# A minibinder interface on aspartate kinase

The target was an aspartate kinase from Bacillota, possibly a single domain of the enzyme. Its site combined one face of a helix with a neighbouring strand and loops.

Target sequence: MKISQTVSITEDVTLITLSDSPADIHFISSIFDCIAEAKISVDMIAQSAPIGDRTSLSFTVSDDDMRKALDVVSSLRVSHPSLRPSISSGNVKVSVYSEQMRTQPGVASKVFSAAASSNVDIRLVTTSEVDISLLITKPEAETLSKAIESAFAE

Starting binder, 73 residues: SFSEQERADQDFAYEFIMALAQHDRAGVEEIQEVIAEAAEYEGVRLIFEKMSPAQFEELVRMVRAELERRANQ

This is the structural model for those sequences.
């Protein structure tokens, strides 16, 4: 059975990871309050399950907002000198949209099999009921996009 | 030897410098400009104000080494 899908690419994506962050929800809320006050749109958000009272929090912004995001991170570090950010710009988000994901198992398997066969280094993954988004490097984007489209054409 | 917090501060400054260098596509020739830009961020500026000359020289060496490594890829 063929699965209908749309593959889209968003370029110029900055990934920010705050390692060893307090897992306290009030602190996490304050991070996103600062981001909102800076008028930065956030796209992908992922948090690891806490280990003790610490977690790793990742989110993405447009490369156009990278300097504003750095200002927020810098200010947070003044009051929280244990924060260990990692910042990477110029990434690409490849998104696979399929309404059939709501009801059909195996869409994620096809996407990750295509990613594995393309030997891409996935930097972040998010999903909803109808999409899977993969953050990768720019040189990998065309190869991955084609592999995903081919996997669903069969 | 550097304390744990001094190493963390150095690593924080390193990440900002490298993030700006990556975004600006800066190479070894632009090190001074990228470091100056990083210093405009309050958290980095405060770290630089506390660094010893030895700590700062090590930071510059780390940045130069990584930019040279990337240039050879």
């Amino acid at each position: 059975m063929k699965i209908s899908q749309t593959v889209s690419i968003t370029e110029d994506v900055t990934l920010i990871t705050l390692s060893d962050s307090p897992a306290d929800i009030h602190f996490i809320s304050s991070i996103f309050d600062c981001i909102a006050e800076a008028k930065i749109s956030v796209d992908m958000i992922a948090q690891s399950a806490p280990i003790g009272d610490r977690t790793s929090l990742s989110f993405t912004v447009s490369d156009d907002d990278m300097r504003k995001a750095l200002d927020v991170v810098s200010s947070l570090r003044v009051s929280h000198p244990s924060l260990r950010p990692s910042i990477s710009s110029g990434n690409v988000k490849v998104s696979v949209y399929s309404e059939q994901m709501r009801t059909q198992p195996g869409v994620a398997s096809k996407v990750f099999s295509a990613a594995a066969s393309s030997n891409v280094d996935i930097r972040l993954v998010t999903t909803s009921e109808v999409d899977i988004s993969l953050l990768i490097t720019k040189p990998e984007a065309e190869t991955l996009s084609k592999a995903i489209e081919s996997a669903f054409a069969e | 030897s550097f304390s744990e917090q001094e190493r963390a501060d150095q690593d924080f400054a390193y990440e900002f410098i490298m993030a700006l260098a990556q975004h600006d596509r800066a190479g070894v020739e632009e090190i001074q400009e990228v470091i100056a830009e990083a210093a405009e961020y309050e958290g980095v500026r405060l770290i630089f104000e506390k660094m010893s000359p030895a700590q700062f020289e090590e930071l510059v060496r780390m940045v130069r080494a990584e930019l040279e490594r990337r240039a050879n890829q």

All structures and binding changes described here were computed, and none was measured.

On the target, M66, L70, V73, P85 and I87 formed a hydrophobic patch bordered by R67, D71, R77 and R84. Binder helix 1 lay along it, while helix 2, the following loop and helix 3 met the target helix. A script chose the mutations and applied each set to the working design, meaning the best one up to that point.

## Helix 1 and the hydrophobic patch

The F12W/L20I design was predicted to perform on par with the starting binder, which remained the working design. In helix 1, W12 kept the phenylalanine's contacts with target R77 and P85 but not V73, and I20 rested against target L70 as leucine had. Both positions stayed large and hydrophobic, which may explain the tolerance.

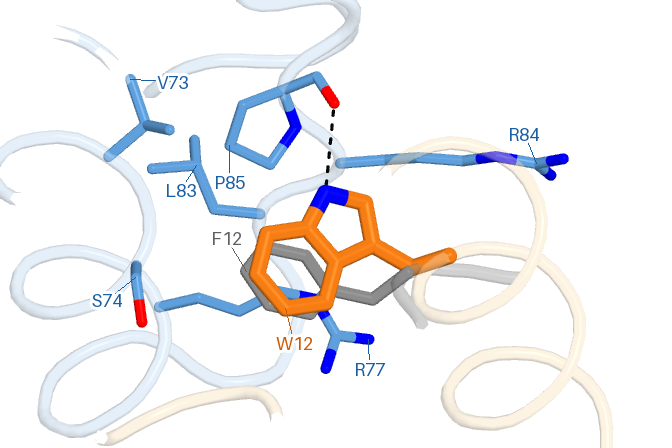
F12W beside target V73, R77 and P85, with the old side chain gray, the new one orange and the target residues blue. Here and below, any dashes link polar atoms that lie close in one sampled model; the text goes by what most predictions agree on, which may be fewer bonds.

Once A8V/F12L/F16L was in the sequence, predicted affinity was far lower. The binder could no longer be placed reliably, so its new contacts were unknown. Its two phenylalanines had covered target L70, V73, S74, R77, P85 and I87. Leucines may have been too small for that surface, although their effect could not be separated from that of A8V.

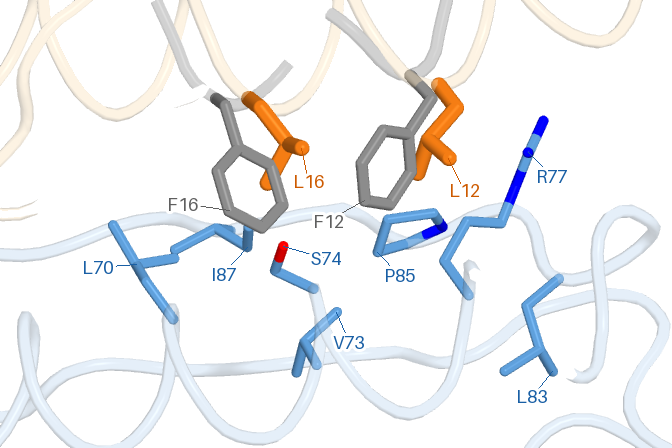
F16L and F12L, superimposed on the earlier pose, near target L70, V73, R77 and I87.

D9Y/Y41A probably impaired binding severely, and it gave no dependable model of the complex. Previously, binder D9 had formed a salt bridge with target R77, and the loop residue Y41 had lain against target L70 and D71. Removing a charge pair and a broad aromatic contact together plausibly weakened two separate parts of the interface.

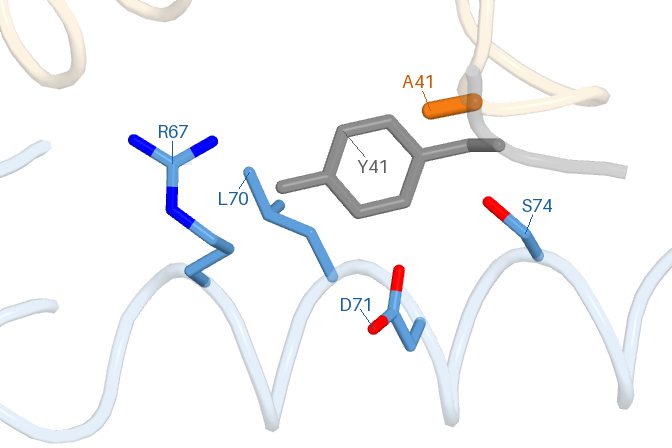
Y41A near target R67, L70, D71 and S74.

In short, D9Y/E15Q/A19E likely made binding much worse. Y9 leaned on target R77 without the salt bridge, Q15 added a hydrogen bond to the target I87 backbone, and E19 reached beyond I87 to S88 and hydrogen-bonded with S89. Meanwhile, binder Q5 and A8 lost their hydrogen bonds to the target, and F16 left target V73. The new polar contacts apparently did not repay these losses.

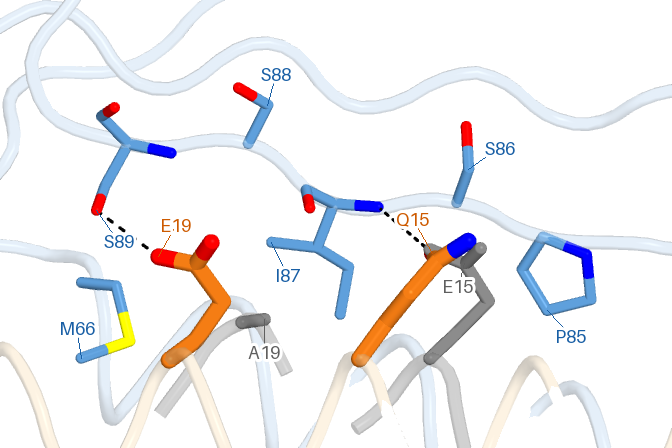
A19E and E15Q alongside target S86, I87, S88 and S89.

## Helix 2, the loop and helix 3

The computed change in binding for E37W/Y41D was a decrease. In helix 2, W37 only grazed target R67, with which glutamate had formed a salt bridge. D41 hydrogen-bonded to target S74, but it gave up the tyrosine's packing and put a negative charge near target D71. Both mutations seemed to worsen the charge match with the target helix.

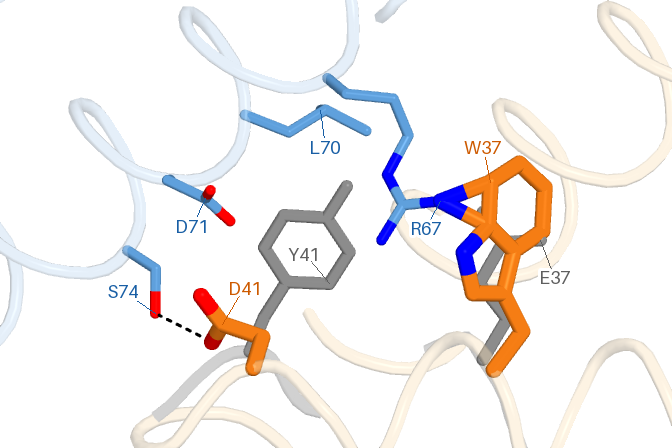
Y41D and E37W facing target R67, L70, D71 and S74.

With E15R/E37Q/E42L introduced, modelled affinity fell sharply, and the binder's position became uncertain. The three glutamates had contacted target S86, R67 and V78, respectively. Replacing them made the binder considerably less negative, which may have suited this arginine-bordered site poorly.

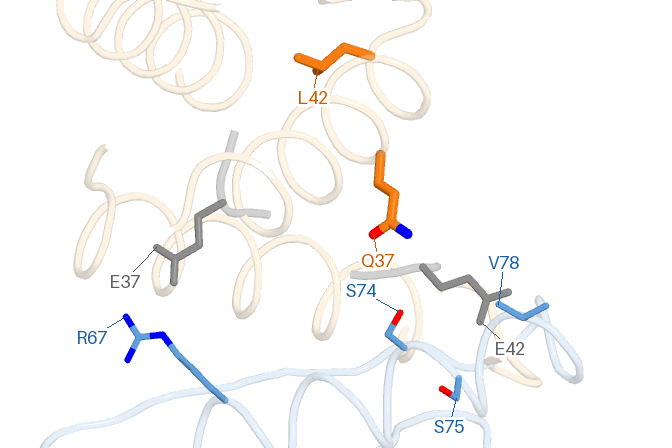
E42L and E37Q, overlaid on the earlier pose, with target R67, S74 and V78.

The D9E/D11P/L46M design was predicted to perform far worse than the working design. E9 kept its charge but lost the salt bridge to target R77, while M46 touched target V78 as leucine had. Position 11 only brushed target R84 before and after. Proline, however, lacks the backbone NH that a helix needs, and a distorted helix 1 would fit the contacts lost by binder Q5, A8 and F16.

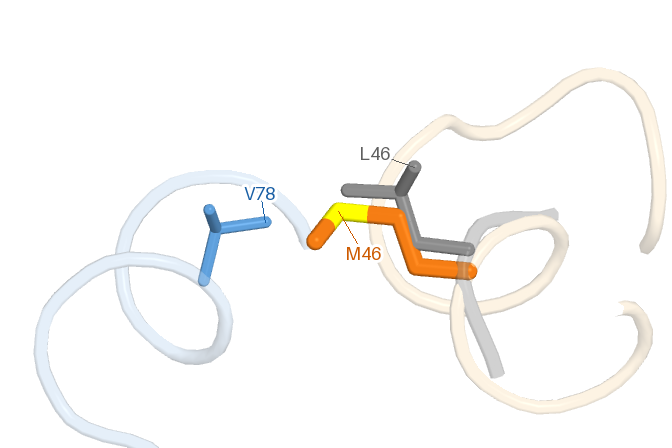
L46M next to target V78.

## The ends and middle of helix 1

With A8I/D24N in the sequence, predicted affinity was higher, and this became the working design. The backbone of A8 had hydrogen-bonded to target R77, whereas the larger I8 packed against target S82 and R84. N24 held target R67 through a hydrogen bond in place of a salt bridge. Elsewhere, binder E4 paired with R84 and I47 met R77, while L46 left target V78. Better coverage of the target loop was a plausible cause, though neither mutation was tested alone.

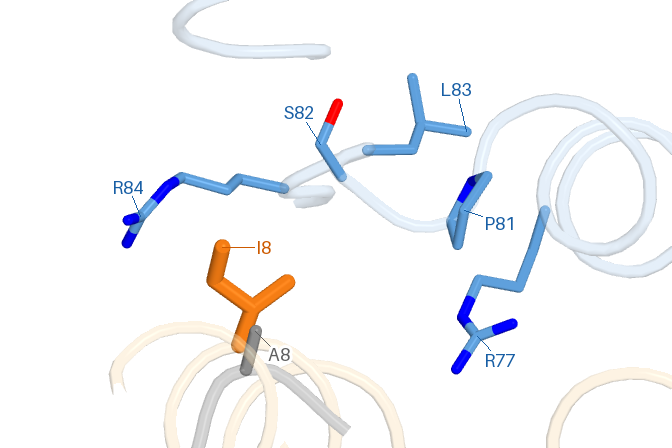
A8I among target R77, S82 and R84.

F12L/E37W/L46V probably impaired binding and was not kept. L12 still touched target R77 and P85 but fell short of V73, and W37 offered nothing in place of the salt bridge to target R67. Position 46 had no lasting contact either way, so the smaller side chain at 12 and the missing charge at 37 were the likelier causes.

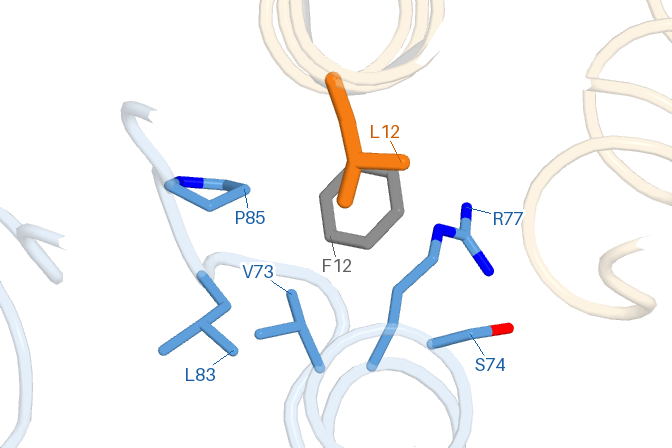
F12L against target V73, R77 and P85.

For H23Q/Q32D/K50G, the likely result was better binding, and all three mutations joined the working design. Q23 kept the histidine's packing with target M66 and its hydrogen bond to R67. It also restored a bond to the target D63 backbone, which histidine had made in the starting binder. Nearby, binder A19 gained contact with M66, and L20 with R67. Positions 32 and 50 made no persistent target contact, which pointed toward Q23 without excluding indirect effects from the other two.

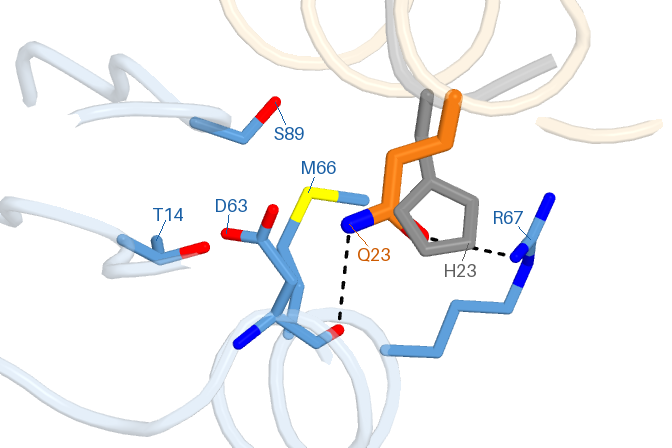
H23Q near target D63, M66 and R67.

## The central contacts around target L70

The predicted effect of F12Y/F16R/E37K on binding was a large decrease. No trustworthy bound arrangement emerged, but the earlier contacts suggested two problems. R16 brought a charge to a position that had faced hydrophobic target L70, V73 and I87, and K37 put a positive group where glutamate had paired with target R67. The contribution of F12Y was unclear.

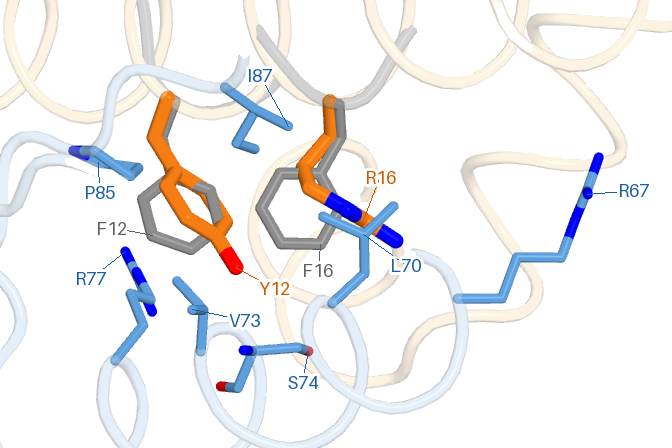
F12Y and F16R, placed on the earlier pose, among target L70, V73, R77 and I87.

With F16A/G43E introduced, computed affinity fell steeply. A16 retained target L70 but lost V73, S74 and I87. In helix 3, E43 formed a salt bridge with target R77 in place of glycine's backbone hydrogen bond to S74. Binder Y41 and E42 also let go of S74, and Q23 lost its bond to target R67. The added charge pair apparently could not offset a hollowed centre and looser surroundings.

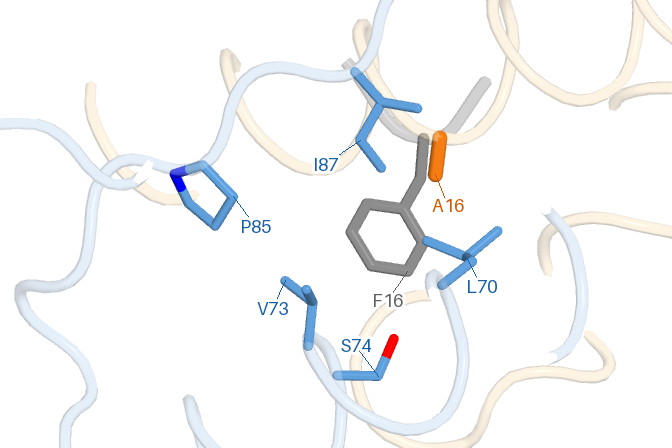
F16A opposite target L70, V73, S74 and I87.

Against the target, Q10L/F16M was predicted to do worse than the working design. Position 10 had no stable target contact with either side chain. M16, like alanine before it, touched only target L70, and binder E42 again lost its backbone bond to target S74. This suggested that hydrophobicity alone was insufficient at 16, and that the broad, rigid ring mattered.

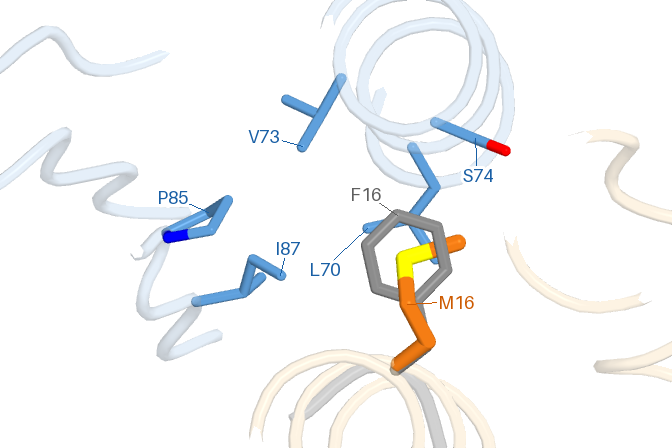
F16M with target L70, V73, S74 and I87.

## The rim and the target strand

Once E37K/Y41V/I47T was in place, expected affinity was much lower. K37 turned the salt bridge with target R67 into a close approach of like charges, and binder Q23 and N24 lost their hydrogen bonds to that arginine. V41 scarcely reached the target helix that tyrosine had covered, while T47 exchanged packing against target R77 for a hydrogen bond. Repulsion and lost packing probably both contributed.

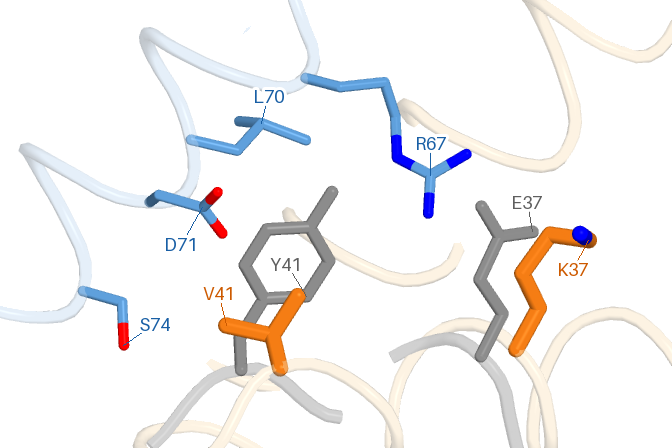
Y41V and E37K beside target R67, L70, D71 and S74.

A19W/V44L probably weakened binding greatly. W19 kept alanine's contacts with target M66 and I87 and added L70, while position 44 stayed at the fringe of target S74. Further along helix 1, binder E4, I8 and E15 lost their contacts with target R84, S82 and S86, respectively. The bulky indole may have shifted the helix, although L44 could also have disturbed the binder's own packing.

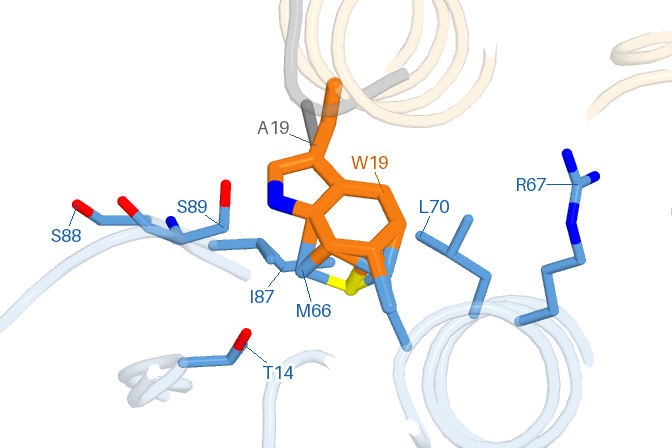
A19W amid target M66, L70 and I87.

In brief, Q22E/E37D likely left binding about the same, and it was not carried forward. E22 hydrogen-bonded to target S89, whose backbone glutamine had bound. The shorter D37 preserved the salt bridge with target R67, though binder Y41 slipped off target S74. At 37, charge seemed to matter more than side-chain length.

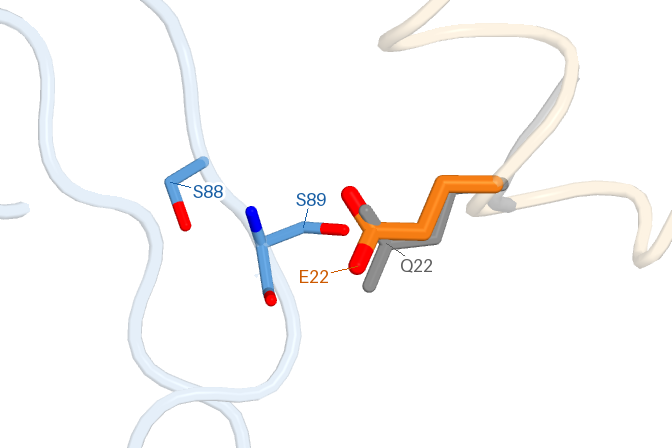
Q22E by target S88 and S89.

The modelled change in binding for F12A/Q22M/I47E was a decrease. A12 remained against target R77 and P85 but lost V73, and M22 gave up the hydrogen bond to the target S89 backbone. E47 replaced packing against R77 with a salt bridge, while binder I8 lost target S82, and Y41 and E42 lost S74. As with G43E, a new acidic partner for R77 did not appear to make up for losses elsewhere.

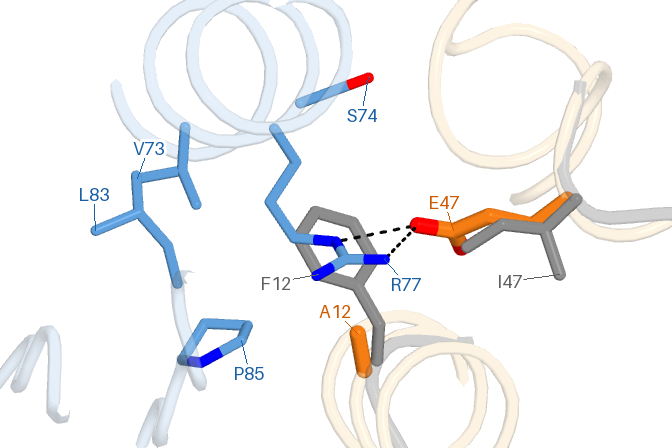
F12A and I47E around target V73, R77 and P85.

## The whole interface

The best design was A8I/H23Q/D24N/Q32D/K50G. It had a confidently modelled interface and was predicted to bind far better than the starting binder.

Final sequence: SFSEQERIDQDFAYEFIMALAQQNRAGVEEIDEVIAEAAEYEGVRLIFEGMSPAQFEELVRMVRAELERRANQ

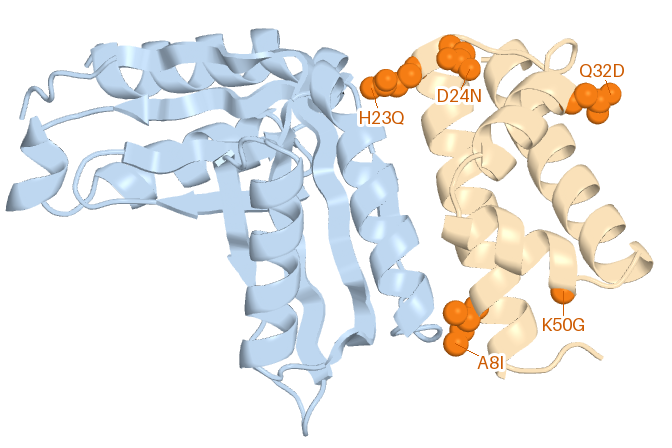
The final complex, with the target pale blue, the binder pale orange and the side chains changed from the start as orange spheres.

The predictions favored an aromatic centre on the binder, with F16 across target L70, V73, S74 and I87, a large ring at 12 against target R77 and P85, and Y41 on the target helix. Beside these, they favored a small alanine at 19 and leucine or isoleucine at 20.

At the rim, the preferred binder offered acids to the target's arginines: E4 to R84, D9 to R77, and glutamate or aspartate at 37 to R67. It also placed hydrophobic I8 against the target loop and I47 against R77, with the hydrogen-bonding amides Q23 and N24 around R67.

The predictions disfavored designs with a non-aromatic residue at 12, 16 or 41, no acid at 37, a bulky or charged residue at 19, or proline within helix 1. Extra polar contacts did not rescue designs that lost central packing. Because mutations were always tested in groups, each of these single-position preferences remained an inference.